The target is a KOW domain-containing protein from Tepidibacillus, possibly just one domain of it: MIKEQPLLNIGEIVEILTGREKGKYGVIIGKENDRYIFIADGDKRKFDQPKRKNIRHIRATGYISKEIVDSLDKNGKVTNAKLRYVLQDYLSNRLPLDEEKGE

The starting design is a 73-residue minibinder: QPEVFRKFPLEDREELKRLANPKNASSAERKREREEVRRIARRNGYEVIFAPEFDKKGKIIGHLVSSARPLNQ

Folding the sequences together gives this model.
Amino acid sequence: MIKEQPLLNIGEIVEILTGREKGKYGVIIGKENDRYIFIADGDKRKFDQPKRKNIRHIRATGYISKEIVDSLDKNGKVTNAKLRYVLQDYLSNRLPLDEEKGE
Amino acid sequence: QPEVFRKFPLEDREELKRLANPKNASSAERKREREEVRRIARRNGYEVIFAPEFDKKGKIIGHLVSSARPLNQ
Repeated sequence: MIKEQPLLNIGEIVEILTGREKGKYGVIIGKENDRYIFIADGDKRKFDQPKRKNIRHIRATGYISKEIVDSLDKNGKVTNAKLRYVLQDYLSNRLPLDEEKGE
Repeated sequence: QPEVFRKFPLEDREELKRLANPKNASSAERKREREEVRRIARRNGYEVIFAPEFDKKGKIIGHLVSSARPLNQ
């Protein structure tokens, strides 16, 4: 389904491609506009101090956390513990992606 | 506002307009407004999902409908 690949989704886990946090992961918790979004990880980038990022500087993983989506939808916010849990669970369960293919 | 709201009955569209005029800043009031929007959309056959809207300084200034889907999907 094309809809999920080209657009970045609220609650989606993303990889940061530039800056001090290059190679780290975060969760899209909201939007400013079509070009800029806000990312948090519940640790260094807490929900109330998220990082503004241009969509060109992140890579979508395709993993959208229903728990984060539901929290943002119902409460307008998400706890830092939930952000940490979702990211730790994601990173613990993913296999190293094609490390021998040059990525 | 989602494009799909345009085809709702006039009474529903008028109520959605009142709910979209955010004079209330409290978290509890905004939650009640989201639930009322959701209720109106559901009786018109749609499920809506909300997300925070941020200004460029990272302050939440409201919320937006991030998706609207027919209920029979």

The site includes target strand residues I29, G30, K31, E32, F38 and R52, helical residues V69 and L72 to N75, and loop residues I10, F47, P50, G76 and K77. From the binder's first strand, I49, A51 and P52 rest against target D73, I10 and L72 respectively, while F54 covers target I29, G30 and F38. The backbones of binder P52 and F54 pair with that of target K31, and the backbone of binder F50 hydrogen-bonds to target D73. From the binder's third helix, R34 bonds to the backbone of target K74, and R38 forms a salt bridge with target D73. Binder loop residues K56 and I60 lie against target R52 and F47.

All structures and binding outcomes here come from computation, not measurement. Each candidate mutates the parent, the best binder design so far.

The first candidate carries S27->E, in the third helix. Its predicted effect on binding is positive. Serine makes no consistent contact, whereas the longer glutamate just reaches target N75 and G76. Such light contact explains little, but the negative charge may suit the neighbouring target K77. This candidate becomes the parent.

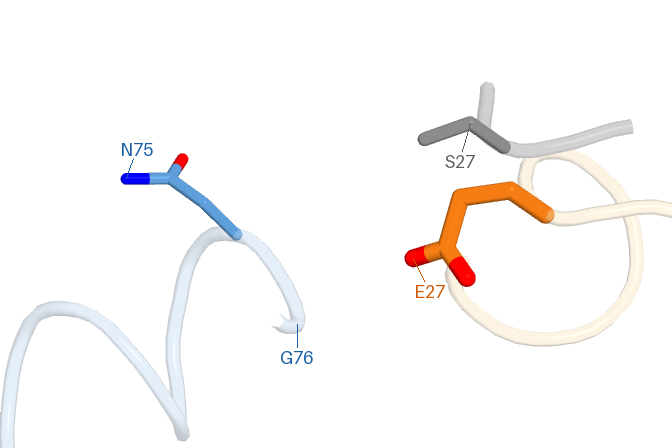
S27->E is shown with target N75 and G76, the old side chain in gray, the new in orange and target residues in blue. Throughout, dashed lines are the polar contacts of just the one model drawn; the discussion ignores those that don't recur across predictions.

Next is F54->R, which on this prediction would make binding weaker. Arginine keeps the backbone pairing with target K31, lies against target F38 and P50, and bonds to the backbone of target F47. It gives up the packing on target I29 and G30, however, and that patch probably suits a flat, nonpolar ring better than a flexible, charged chain. The parent keeps F54.

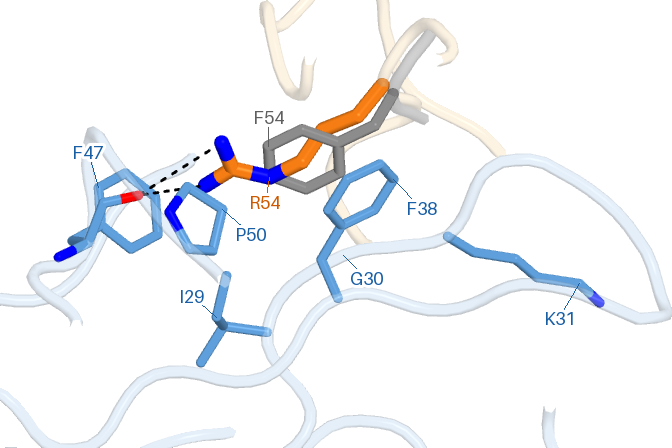
F54->R is shown with target I29, G30, K31, F38, F47 and P50.

Following R34->L and F54->E together, the target is expected to be bound far worse than by the parent. In the parent, R34 brushes target D73 through G76, and F54 covers the target strand. The candidate cannot be placed reliably, so its contacts are unknown. A charge on a nonpolar patch is plausibly costly, but the two effects cannot be separated, and both mutations are dropped.

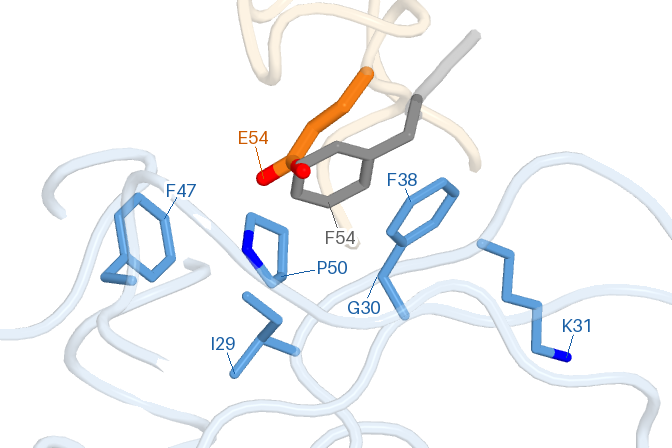
F54->E, laid onto the parent's pose, is shown with target I29, G30, K31, F38, F47 and P50.

The predicted effect of K31->R, in the binder's third helix, is neutral. Lysine only grazes target K74, while arginine hydrogen-bonds to that residue's backbone and to target N75. The new bonds may do little more than replace bonds to water. The parent is unchanged.

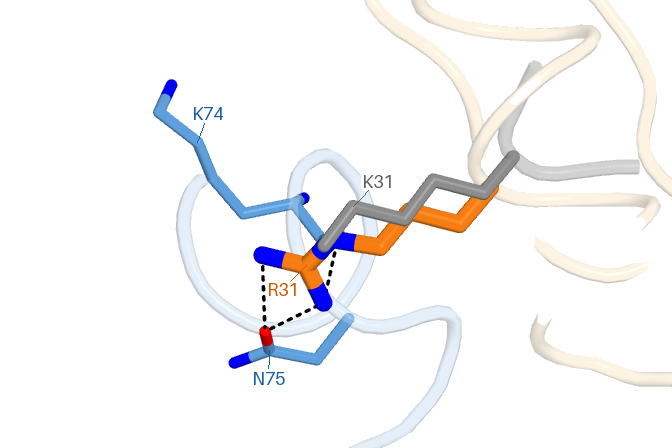
Binder K31->R is shown with target K74 and N75.

On this prediction, I49->L with D55->S would leave binding about the same. Leucine rests on target D73 as isoleucine does, and serine, in the binder loop, stays at the fringe of target E32 and F38. Binder F50 gains a backbone-to-backbone bond with target D73, without evident benefit. Neither mutation is kept.

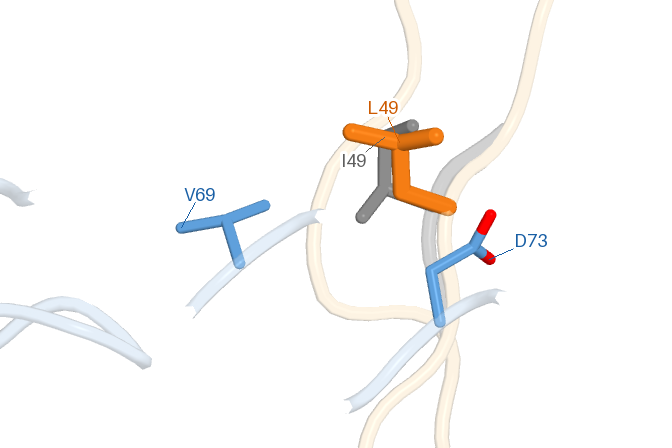
I49->L is shown with target V69 and D73.

Following K31->W in the binder, the target is predicted to be bound about as well as by the parent. Tryptophan, like lysine, only skims target K74. The large ring apparently finds nothing to fill, suggesting a peripheral position. Lysine stays.

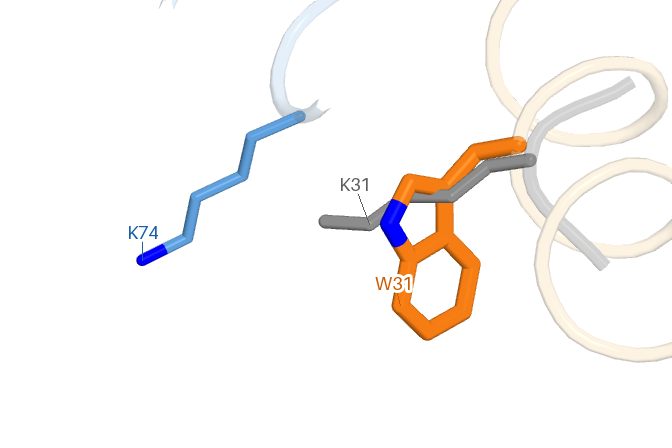
Binder K31->W is shown with target K74.

The combined effect of E27->Y and P52->G on predicted binding is strongly negative. The parent's E27 lightly touches target N75 and G76, while its P52 sits against target L72 and pairs with target K31. No dependable arrangement emerges for the candidate, which is discarded. Glycine removes both the packing surface and the backbone restraint of proline, though losing the glutamate may also matter.

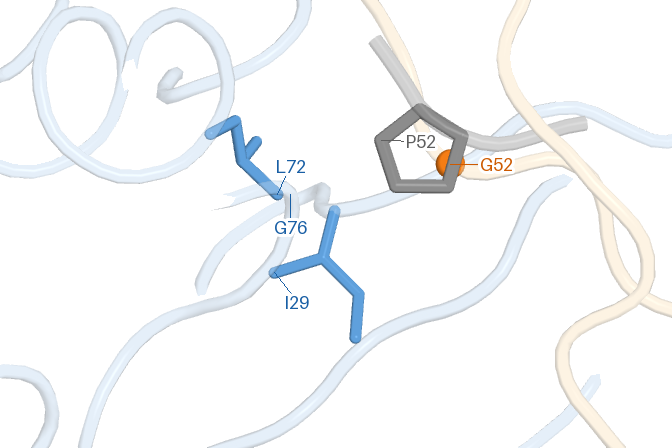
P52->G is shown with target I29, L72 and G76.

As modelled, G58->L would make binding much weaker. This loop glycine lies just within reach of target F38 and P50, and with leucine the binder's placement becomes uncertain. The loop may need a conformation that glycine adopts easily, or may lack room for a side chain. Glycine is retained.

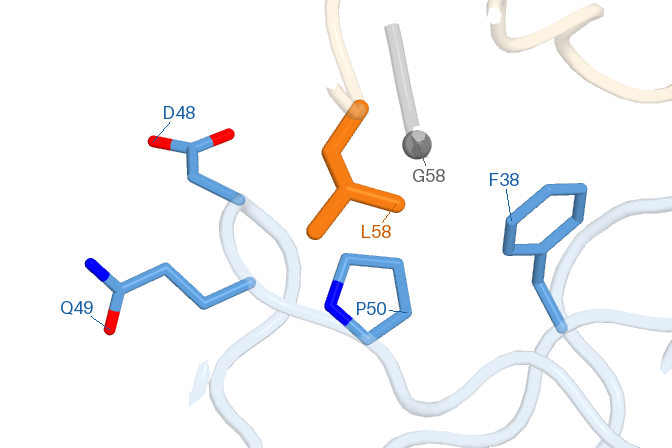
G58->L is shown with target F38, D48, Q49 and P50.

Following I49->V and D55->E, the target is expected to be bound far more poorly. The parent's I49 rests on target D73, and its D55 grazes target E32 and F38. Both substitutions are conservative, yet the candidate yields no trustworthy complex and is set aside. The old contacts do not explain so large a loss.

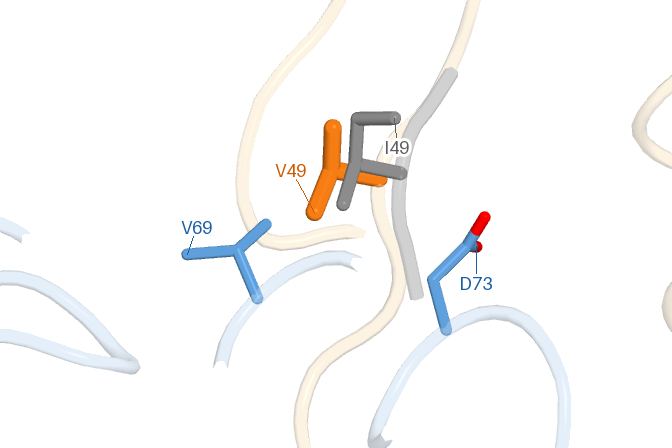
I49->V, laid onto the parent's pose, is shown with target V69 and D73.

The computed effect of E27->K with F54->V is strongly negative. One mutation reverses the charge beside target N75 and G76, and the other shrinks the side chain covering target I29, G30 and F38. Repulsion from target K77 and lost packing are both plausible, but there is no reliable model of the new contacts. The parent stands.

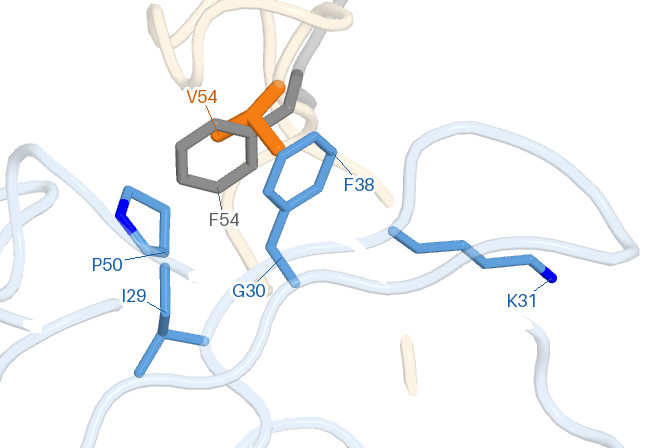
F54->V is shown with target I29, G30, K31, F38 and P50.

On this prediction, I49->V with I60->L would make binding weaker. Valine still meets target D73, but leucine loses the loop's contact with target F47. Binder P52 and F54 now touch that ring instead, while binder S66, in the second strand, leaves target I10. The branching of residue 60 may help seat the loop, although this pair does not isolate it. Neither mutation is adopted.

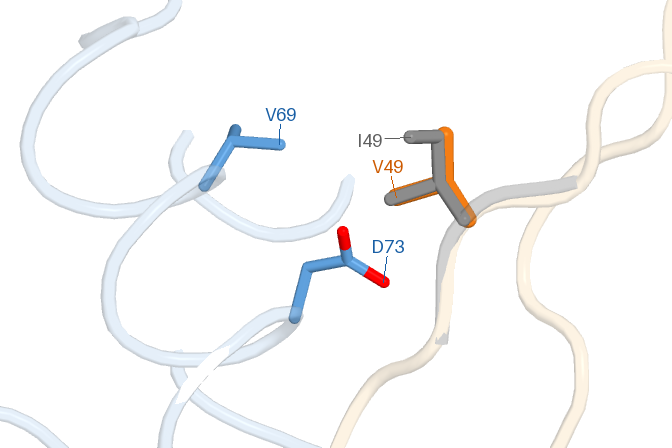
I49->V is shown with target V69 and D73.

Following P52->K and S66->W, the target is predicted to be bound far worse. In the parent, P52 engages target K31 and L72, and S66 lies against target I10. The candidate has no convincing placement and is dropped. Lysine may fit poorly against the target leucine, tryptophan may crowd a space that suits serine, or both.

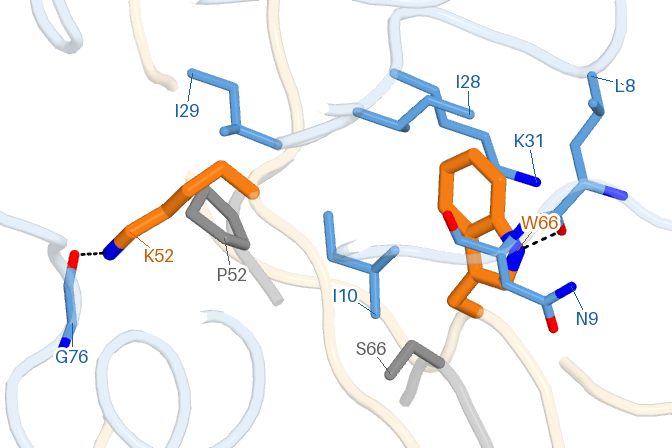
P52->K and S66->W are shown with target L8, N9, I10, I28, I29, K31 and G76.

The predicted effect of H63->D, in the second strand, is positive. Neither histidine nor aspartate makes lasting contact with the target, but elsewhere binder R30 gains a hydrogen bond to the backbone of target G76. The benefit is presumably indirect, perhaps through overall charge or a small shift in the fold. This candidate, carrying E27 and D63, becomes the parent.

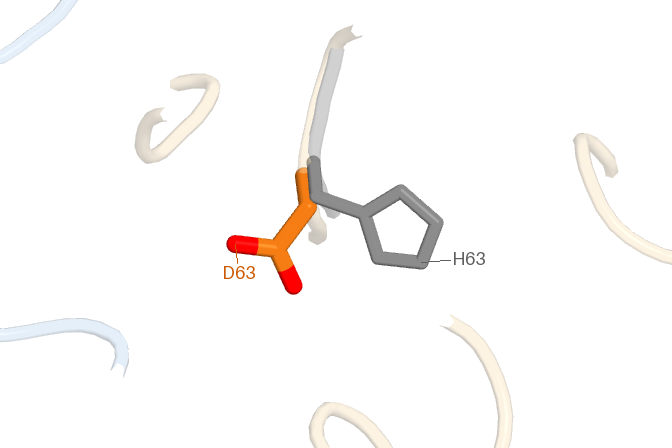
H63->D is shown with no target residue close enough to be drawn.

As modelled, F50->W with F54->I would make binding much weaker. Tryptophan leans on target D73 without the earlier backbone bond. Isoleucine keeps contact with target F38 but loses target I29, G30 and P50, along with the pairing to target K31. Binder P52 also loses its bond to target K31, binder R30 its bond to target G76, and binder I49 its packing on target D73. The whole first strand seems to be unseated, and either mutation could contribute. Both are rejected.

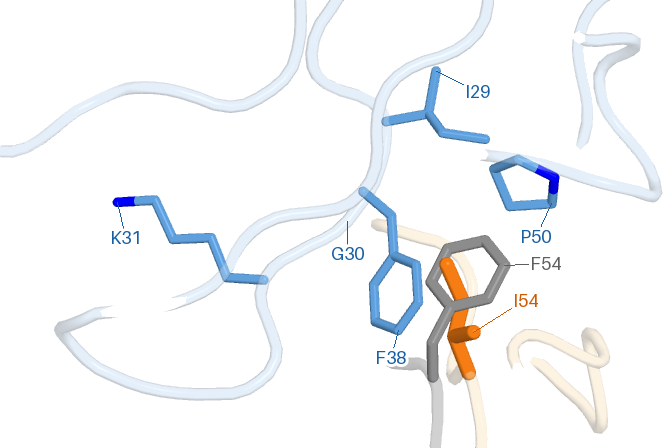
F54->I is shown with target I29, G30, K31, F38 and P50.

Following I49->V and F50->M, the target is expected to be bound better than by the parent. Valine preserves the packing on target D73, while methionine keeps its backbone bond to that residue and adds a backbone-to-backbone one. Binder R38 also gains a bond to the backbone of target D73. The slimmer side chains may let the strand settle against the target helix. Since I49->V also appears in two candidates predicted to bind worse, the gain can be assigned only to the pair, which passes into the new parent.

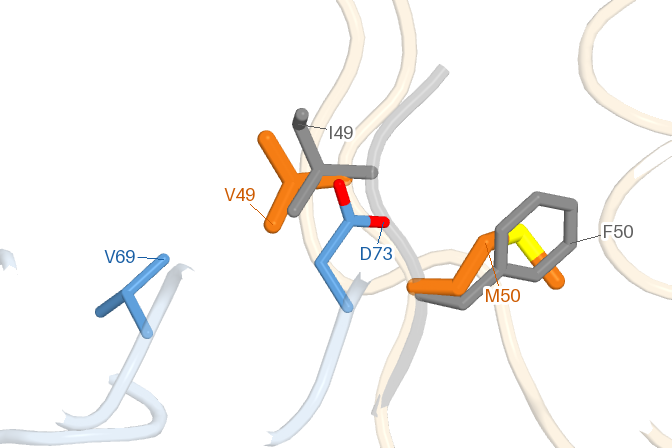
F50->M and I49->V are shown with target V69 and D73.

The effect of R34->I on predicted binding is strongly negative. In this parent, arginine hydrogen-bonds to the backbones of target D73 and K74, whereas isoleucine merely brushes target D73 and G76. Carbonyls near the end of a helix are often free to accept hydrogen bonds, and a short, nonpolar side chain cannot supply them, which probably explains the loss. Arginine stays.

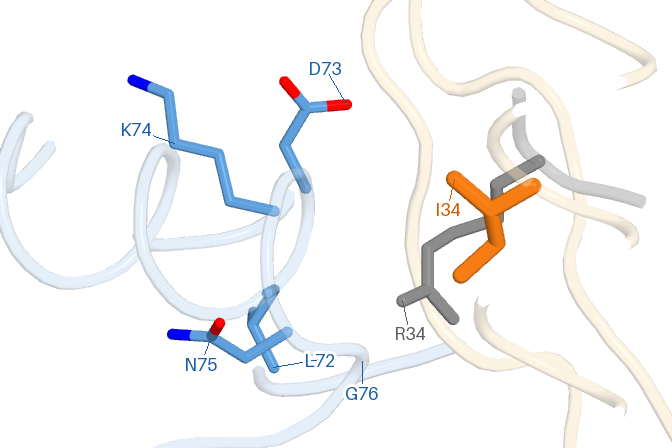
R34->I is shown with target L72, D73, K74, N75 and G76.

On this prediction, V48->L with P52->I would make binding far weaker. The parent's V48 hardly reaches target D73, while its P52 engages target K31 and L72. The candidate cannot be positioned with confidence and is not kept. Isoleucine is nonpolar too, so proline's particular shape may matter, though an effect of V48->L cannot be excluded.

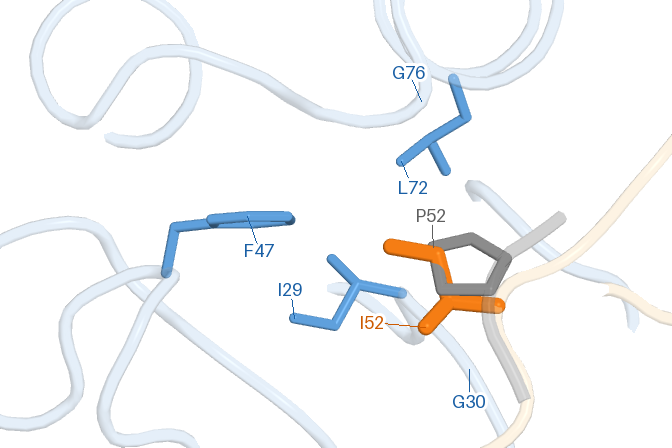
P52->I is shown with target I29, G30, F47, L72 and G76.

The best design carries S27->E, I49->V, F50->M and H63->D. Its interface is modelled with confidence, and it is predicted to bind far better than the starting design. Its sequence is: QPEVFRKFPLEDREELKRLANPKNASEAERKREREEVRRIARRNGYEVVMAPEFDKKGKIIGDLVSSARPLNQ

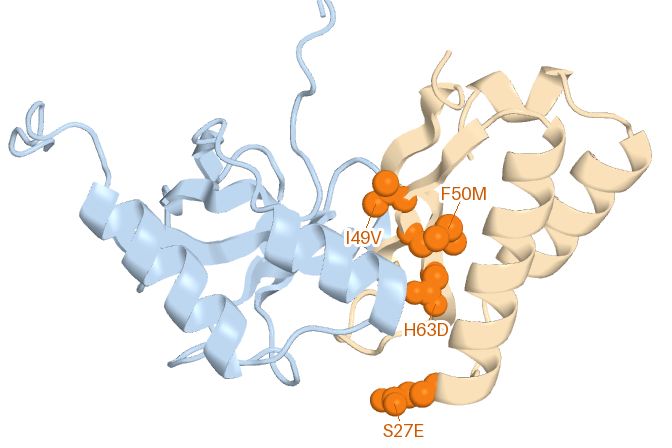
The final complex is shown with the target in pale blue, the binder in pale orange and the side chains that differ from the start as orange spheres.

The predictions favor a binder strand that hydrogen-bonds to both target K31 and target D73. They favor phenylalanine at binder position 54, spread over target I29, G30, K31, F38 and P50, and proline at 52 against target L72, although proline is only ever replaced alongside another mutation. Valine and methionine together suit binder positions 49 and 50. Small binder residues A51 and S66 meet target I10, and the preferred binder loop keeps G58 and holds I60 against target F47.

Around the end of the target helix, the predictions favor long, charged side chains. Binder R34 has the most direct support, with R30 and R38 also bonding to the target backbone. Salt bridges join binder R38 to target D73 and binder E27 to target K77. Aspartate is preferred to histidine at binder position 63, away from the interface, while binder position 31 tolerates both arginine and tryptophan. The changes to avoid, on these predictions, are a nonpolar residue at binder position 34, bulk at 58, loss of proline at 52, and a charged or smaller aliphatic side chain in place of the ring at 54.